The target was an Spx/MgsR family transcriptional regulator from Rosenbergiella.

Target sequence: MTQVTAPTLTLYGIKTCDTVRKARKFLAEFPIDAAYHDFRQQGLDETLLDQLIQGLGVKALLNTRGTTWRSLSDEQKQSASDPAAARQIMLEHPAVIKRPVLVREDGEMLVGFDTAVWSSFIQGGR

Starting minibinder: SEELLERADELYDRALREGNEALMYQAFYYYEYAAFIAKGKEPYDLPEGEEIPEPPSRDEFKDDLQELIEEYPNTKYARAAELMLEFLQ

Predicted complex (target, then binder):
Amino acid sequence: MTQVTAPTLTLYGIKTCDTVRKARKFLAEFPIDAAYHDFRQQGLDETLLDQLIQGLGVKALLNTRGTTWRSLSDEQKQSASDPAAARQIMLEHPAVIKRPVLVREDGEMLVGFDTAVWSSFIQGGR
Amino acid sequence: SEELLERADELYDRALREGNEALMYQAFYYYEYAAFIAKGKEPYDLPEGEEIPEPPSRDEFKDDLQELIEEYPNTKYARAAELMLEFLQ
Repeated sequence: MTQVTAPTLTLYGIKTCDTVRKARKFLAEFPIDAAYHDFRQQGLDETLLDQLIQGLGVKALLNTRGTTWRSLSDEQKQSASDPAAARQIMLEHPAVIKRPVLVREDGEMLVGFDTAVWSSFIQGGR
Repeated sequence: SEELLERADELYDRALREGNEALMYQAFYYYEYAAFIAKGKEPYDLPEGEEIPEPPSRDEFKDDLQELIEEYPNTKYARAAELMLEFLQ
């Protein structure tokens, strides 16, 4: 049995998202351990979400332009200025979370795919 | 409603003829709203003309189309979104 070391990077997203697919293809060009976590297939619990919020903040994570966001009531949308309400919305509707999110083993995080930024991030840490 | 769908269809056909992604996004916006109405939601008043948000990047638009397909499966709105995805490939 081949033993697998802990991943150096973890990419979070939704498998069918085109930007996530591009990001995964980009990561595959690097000789680095990268895991993939799908919010829909593997889930999103409070512990994972709180880790992402701790690293990036609610404002950076919340996608207010997609179909799922647009389907929310005005009351829900207005409530999202409150971090606790925004957190609950993200738990109930993971599709409002911006993706991809890239997490490095030292806990540093990026949200959104940009090849220049990601190249530096992947290569710039110890 | 059928009026929204007819308008969306007209915008989609024009967008294809002209290769105009902004018009295609407008058609998507109407299809999306029709999908909300069909589910008994009316989350906002439908904007017209210049009030429709500017189209996102192509990658973001493709993501929006995929989200509609996944959230509103087996609908004419999802089928329209699938056709738009094929155009944008």

Every structure and effect on binding below is a computed prediction, presumably a reasonable guess, and none was measured.

In the first round, the predicted effect of F36E/D64T was much weaker binding. In the starting design, Phe36 on the binder's second helix lay against target Thr67, Arg70 and Ser71, while Asp64 on its third helix formed a salt bridge with target Arg65. The mutations removed both the aromatic ring and that charge pair, and the variant could not be placed reliably on the target. Either change could have been responsible. The starting design remained the template, the best design so far and the basis for further mutations.

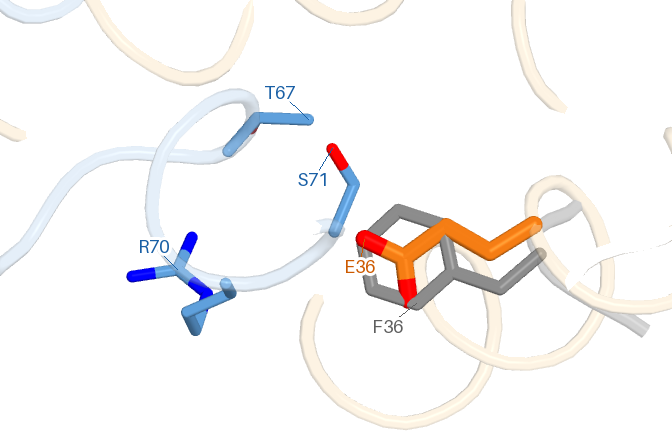
F36E, with the variant laid onto the template's pose, showing the old side chain in gray, the new one in orange and target Thr67, Arg70 and Ser71 in blue. In every panel, a dashed line is a polar contact in that particular model; some don't hold up in repeat predictions, and the text doesn't count them.

In round two, E70D, placed in the template, shifted predicted binding favorably. Glu70, on the binder's third helix, had touched and hydrogen bonded to target Thr16 and formed a salt bridge with target Arg40. Aspartate did all the same things, so the contacts did not explain the gain. One possibility is that a shorter side chain gives up less freedom when it binds. E70D was carried forward.

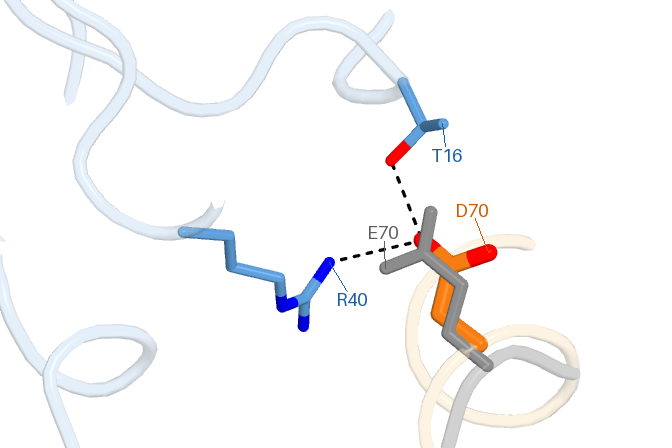
E70D beside target Thr16 and Arg40.

Carrying F36T in round three, the binder was predicted to bind less well than the template. Threonine still touched target Ser71 but no longer reached Thr67 or Arg70. Elsewhere, binder Pro56 settled against target Arg65, while binder Pro43 left target Ser71 and binder Asp64 lost a salt bridge to target Arg70. A small side chain probably could not cover the patch that the phenyl ring had spanned. Phe36 stayed.

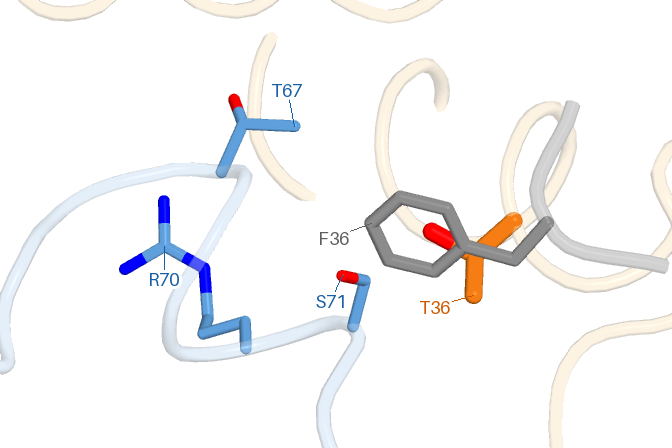
F36T with target Thr67, Arg70 and Ser71.

For modelled binding, round four's F28I/E32D was highly detrimental. Both positions lay on the binder's second helix. Phe28 had only grazed target Thr67 and Arg70, whereas Glu32 had rested against both, hydrogen bonding to the threonine and pairing with the arginine's charge. No dependable complex emerged, and the variant was dropped. Aspartate may have been too short to make those contacts, though the loss of Phe28 could also have mattered.

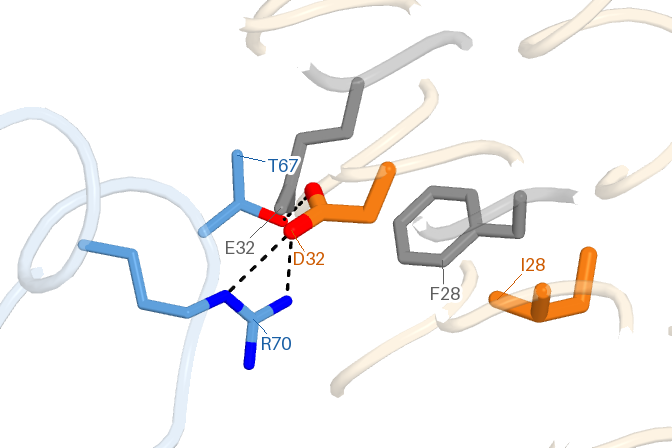
F28I/E32D near target Thr67 and Arg70.

Round five tried E60D/E67H on the binder's third helix, and predicted affinity went down. Binder Glu60 had leaned on target Arg65, but aspartate found no lasting partner. Binder Glu67 had hydrogen bonded to the backbone of target Thr67 and Thr68 and formed a salt bridge with Arg99. Histidine gave these up, although it still touched Thr67, kept a bond to the Thr68 side chain and added one to target Arg40.

Nearby, binder Asp64 traded its bridge to target Arg65 for contacts with Gly66 and the Thr67 backbone, and binder Asp63 lost its hydrogen bond to target Thr19. The new contacts apparently did not make up for the old, and neither mutation was kept.

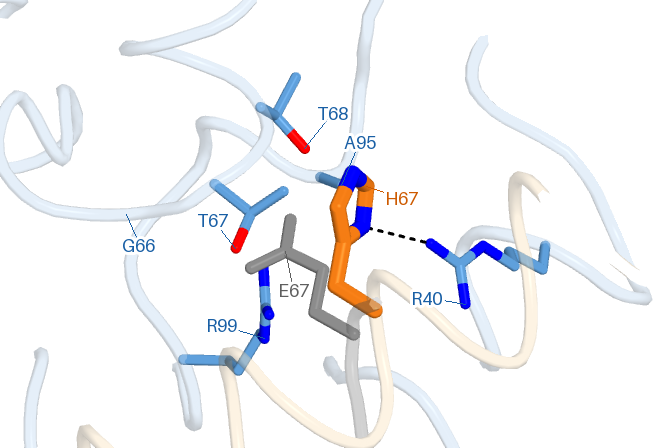
E67H among target Arg40, Gly66, Thr67, Thr68, Ala95 and Arg99.

It seemed from the round six prediction that E32N/E67Y was very unfavorable to binding. The mutations removed the acids that had paired with target Arg70 and Arg99, and put a bulky ring where binder Glu67 had hydrogen bonded to the target's backbone. With no trustworthy bound structure, lost charge could not be told apart from poor fit. The template was unchanged.

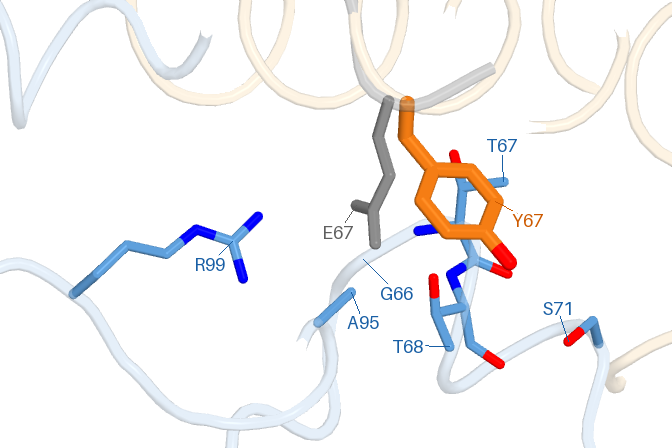
E67Y laid onto the template's pose, with target Gly66, Thr67, Thr68, Ser71, Ala95 and Arg99.

The expected effect of K41E, in round seven, was neither stronger nor weaker binding. Lys41 sat in a binder loop and only brushed target Ser71, as did the glutamate that replaced it. Tolerance of a full charge reversal suggested that this side chain contributed little in this template. Lysine was retained.

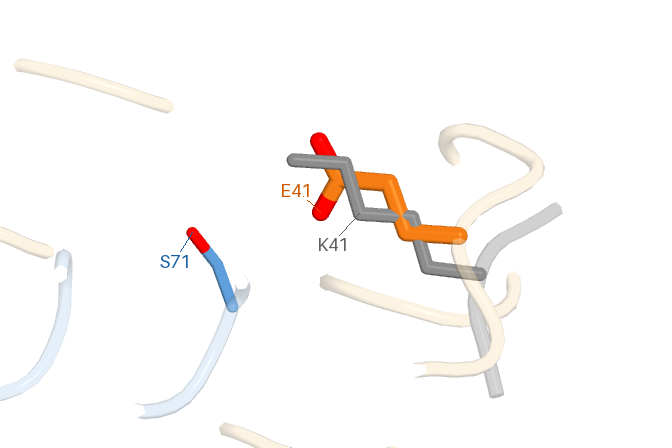
K41E next to target Ser71.

In round eight, putting Y29A/E32S into the template shifted predicted binding sharply for the worse. Tyr29, on the binder's second helix, had made only glancing contact with target Arg70, while binder Glu32 had engaged both Arg70 and Thr67. Serine can hydrogen bond but lacks glutamate's reach and charge, a plausible reason why no convincing complex formed. The two mutations could not be judged separately here, and both were discarded.

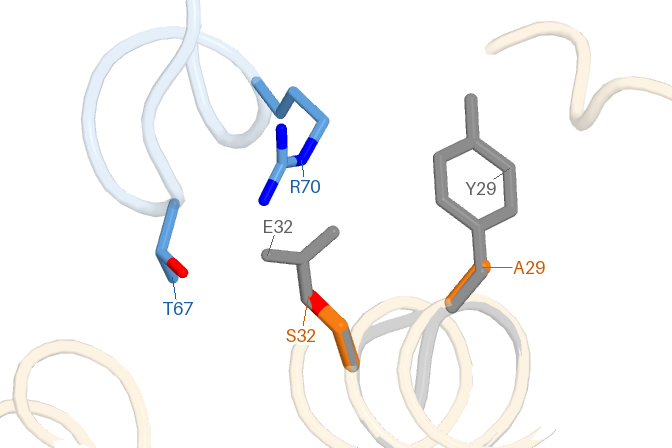
Y29A/E32S laid onto the template's pose, with target Thr67 and Arg70.

Carrying E32L alone in round nine, the binder was severely impaired in predicted binding relative to the template, and its position on the target became uncertain. Leucine offered a nonpolar surface, but could neither hydrogen bond to target Thr67 nor balance the charge of Arg70. This single mutation suggested that packing alone was not enough at binder position 32, and glutamate stayed.

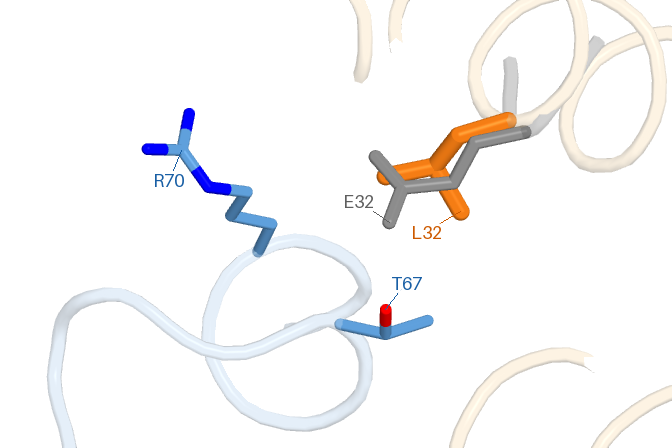
E32L beside target Thr67 and Arg70.

For expected binding to the target, E32Y in round ten was strongly detrimental. Tyrosine has a hydroxyl that can hydrogen bond, but holds it at the end of a large, rigid, neutral side chain. That was presumably a poor substitute for the carboxylate that had linked target Thr67 and Arg70. The prediction gave no reliable arrangement of the two proteins, and the template stood.

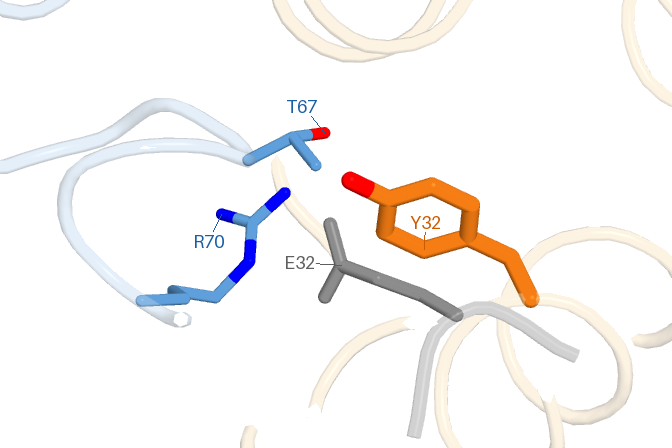
E32Y laid onto the template's pose, near target Thr67 and Arg70.

Round eleven brought Y25S/E32Q, and computed affinity fell steeply. Tyr25, on the binder's second helix, had only skimmed target Arg70. Glutamine at binder position 32 preserved glutamate's length and some hydrogen bonding ability, yet no credible complex resulted. This fitted the idea that the salt bridge to Arg70 mattered, although Y25S might have shared the blame. Neither mutation went forward.

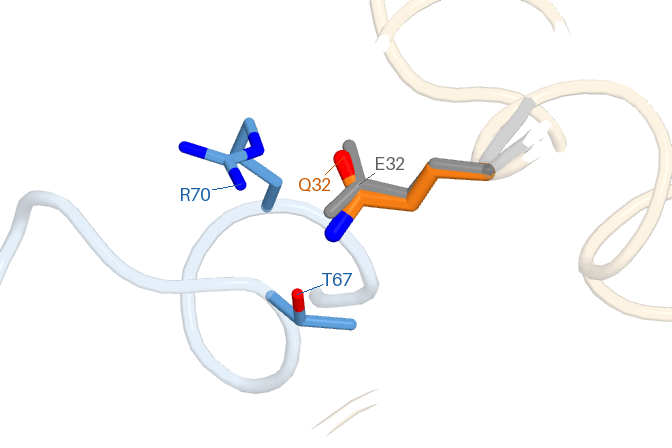
E32Q laid onto the template's pose, with target Thr67 and Arg70.

In round twelve, it seemed that P55M/E67Q was favorable to predicted binding. Binder position 55, in a loop, had no persistent contact with the target as either proline or methionine. Binder Gln67 kept glutamate's hydrogen bonds to target Thr67 and Thr68 but lost the salt bridge to Arg99. Binder Asp63 took up that arginine while letting go of target Thr19, and binder Asp64 gained a hydrogen bond to the target's Thr67 backbone. This reshuffling may have helped, but neither mutation could be credited alone. Both joined the template.

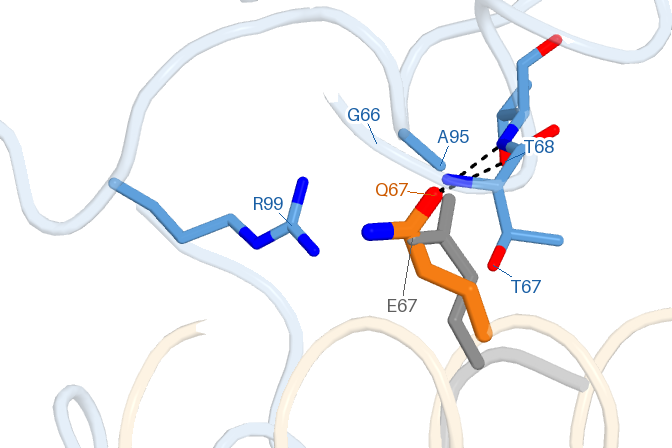
E67Q among target Gly66, Thr67, Thr68, Ala95 and Arg99.

The modelled effect of round thirteen's F28H/K41S was far weaker binding. In the template, binder Phe28 lightly touched target Thr67 and Arg70, and binder Lys41 now rested on target Ser71. The variant had no well-defined bound position, which such modest contacts did not readily explain. Phe28 might have supported the binder's fold or its neighbors on the helix, but it was not changed alone. The pair was rejected.

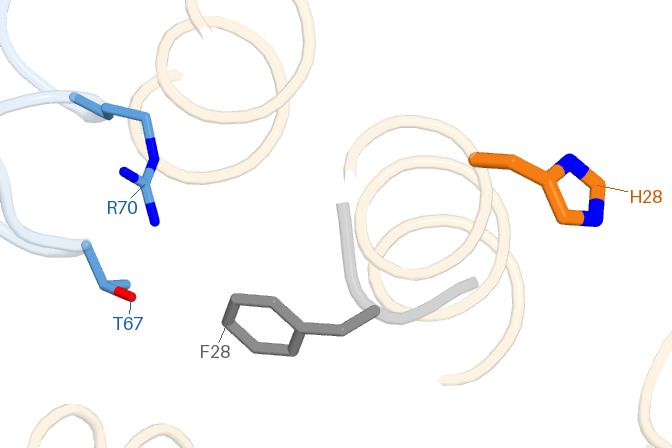
F28H laid onto the template's pose, beside target Thr67 and Arg70.

In round fourteen, Q66H/E71L, placed in the template's third helix, moved predicted binding in a favorable direction. Binder His66 lay against target Thr16, as glutamine had. Binder Glu71 had formed a salt bridge with target Arg40 and a hydrogen bond with Thr68, whereas leucine merely brushed target Thr67, Thr68 and Ser71.

Farther off, binder Lys41 gained hydrogen bonds to the backbone of target Arg70 and Leu72, while nearing the like charge of Lys77. Binder Gln67 lost its bond to the target's Thr67 backbone, and binder Asp70 its bond to target Thr16. These mixed changes offered no clear cause for the gain. The mutations were carried forward together.

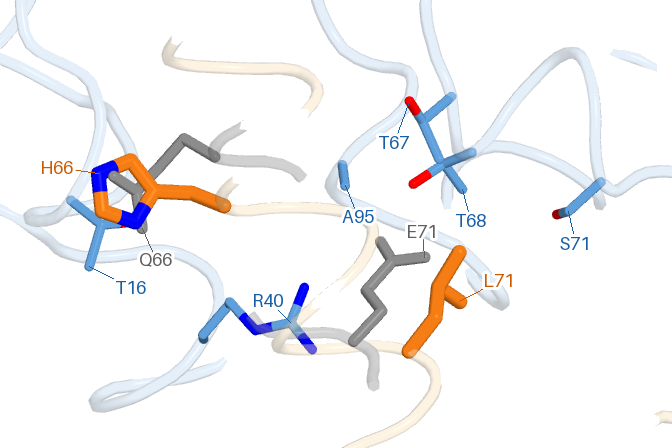
Q66H/E71L with target Thr16, Arg40, Thr67, Thr68, Ser71 and Ala95.

Carrying Q67E in round fifteen, the binder was essentially unchanged in predicted binding. The restored glutamate kept glutamine's contacts with target Thr67, Thr68 and Ala95, and reclaimed target Arg99 from binder Asp63. Binder Lys41 also gained contact with target Ser71, and binder Pro56 and Asp64 with target Arg65. Arg99 had an acidic partner either way, which may be why the charge at binder position 67 mattered little. The template kept Gln67.

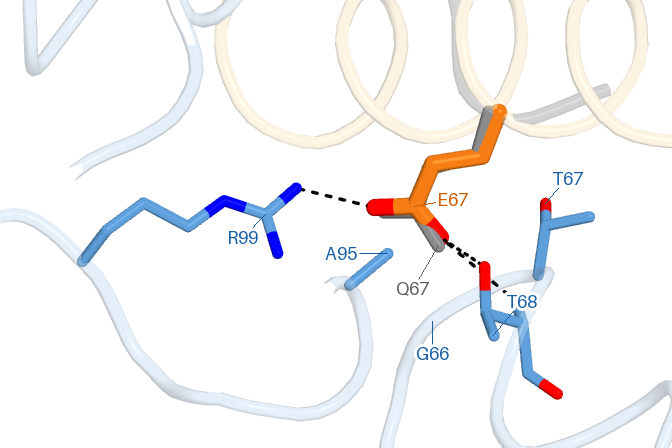
Q67E among target Gly66, Thr67, Thr68, Ala95 and Arg99.

For modelled binding, Y29S in round sixteen was about neutral. Binder Tyr29 by now lay against target Arg70, and serine made no consistent contact in its place. The ring therefore looked dispensable, perhaps because binder Glu32, Phe36 and Asp64 already engaged that arginine. This also pointed to E32S as the likelier problem in round eight. With nothing gained, Tyr29 stayed.

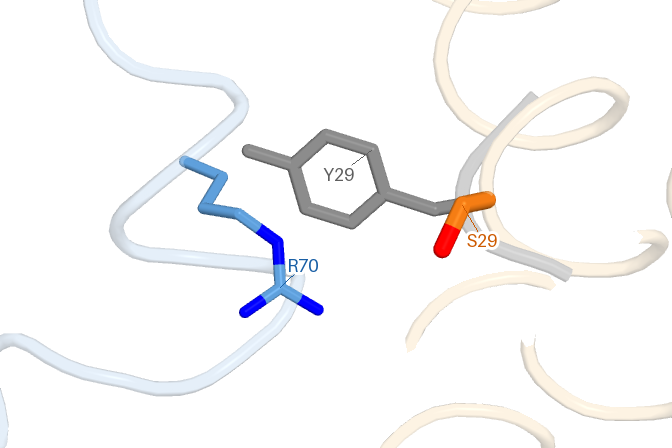
Y29S next to target Arg70.

Round seventeen tested D59Q/D64W on the binder's third helix, and expected affinity dropped a long way. Binder Asp59 had paired with target Lys22, despite sitting near the like charge of Asp18. Binder Asp64 had nestled against target Gly66 and Thr67, hydrogen bonding to the latter and forming a salt bridge with Arg70. Both charges were removed, and tryptophan may have been too large so near the target's backbone, though there was no reliable structure to confirm it. The variant was set aside.

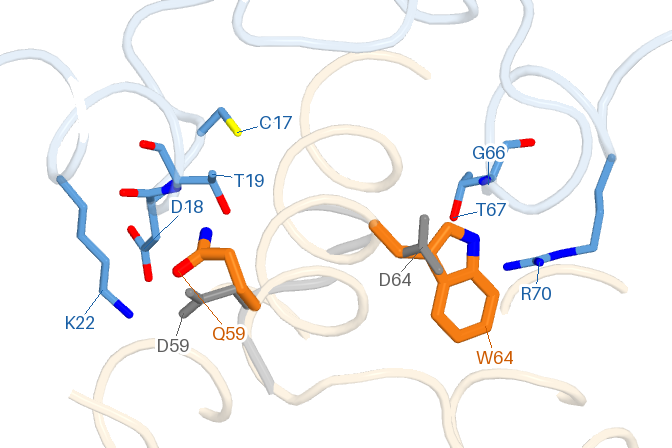
D59Q/D64W laid onto the template's pose, with target Cys17, Asp18, Thr19, Lys22, Gly66, Thr67 and Arg70.

The best design overall came from round fourteen and carried P55M/Q66H/E67Q/E70D/E71L. It was predicted to bind far better than the starting design, with a confidently modelled interface.

Final sequence: SEELLERADELYDRALREGNEALMYQAFYYYEYAAFIAKGKEPYDLPEGEEIPEMPSRDEFKDDLHQLIDLYPNTKYARAAELMLEFLQ

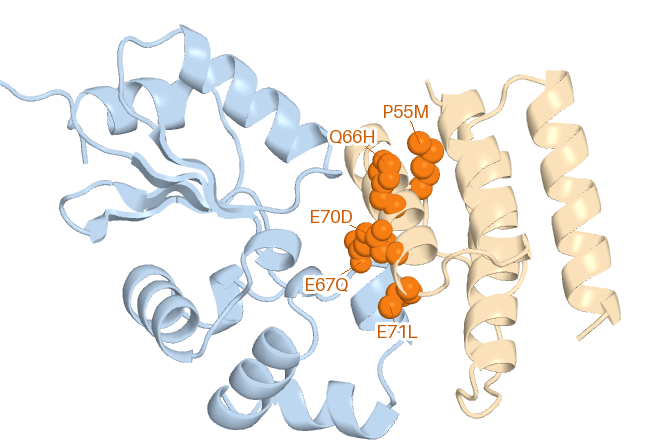
The whole final complex, with the target in pale blue, the binder in pale orange and side chains that differ from the start as orange spheres.

Taken together, the predictions favored a binder that surrounded target Thr67 and Arg70. On the binder's second helix, that meant glutamate at position 32, apparently for both its charge and its reach, and a broad hydrophobic side chain such as phenylalanine at 36. Every variant without Glu32 was predicted to bind far worse, including those with no other change. Phe28 looked worth keeping too, although it was only ever replaced alongside another residue.

On the binder's third helix, the favored design matched acids to the target's basic residues: Asp59 to Lys22, Asp63 to Arg99 and Asp64 to Arg70, with binder Lys62 meeting target Asp18 in return. None of those binder positions was tested alone. Binder position 67 accepted either glutamine or glutamate, each hydrogen bonding to target Thr68, and position 70 did better with aspartate than glutamate near target Arg40. Binder His66 and Leu71 helped as a pair, while positions 29 and 41 each tolerated the one mutation tried there on its own.

The predictions argued most clearly against replacing binder Glu32 or shrinking Phe36. More tentatively, since the evidence came from paired mutations, they also disfavored rings at binder position 67 and giving up the small acid at 64.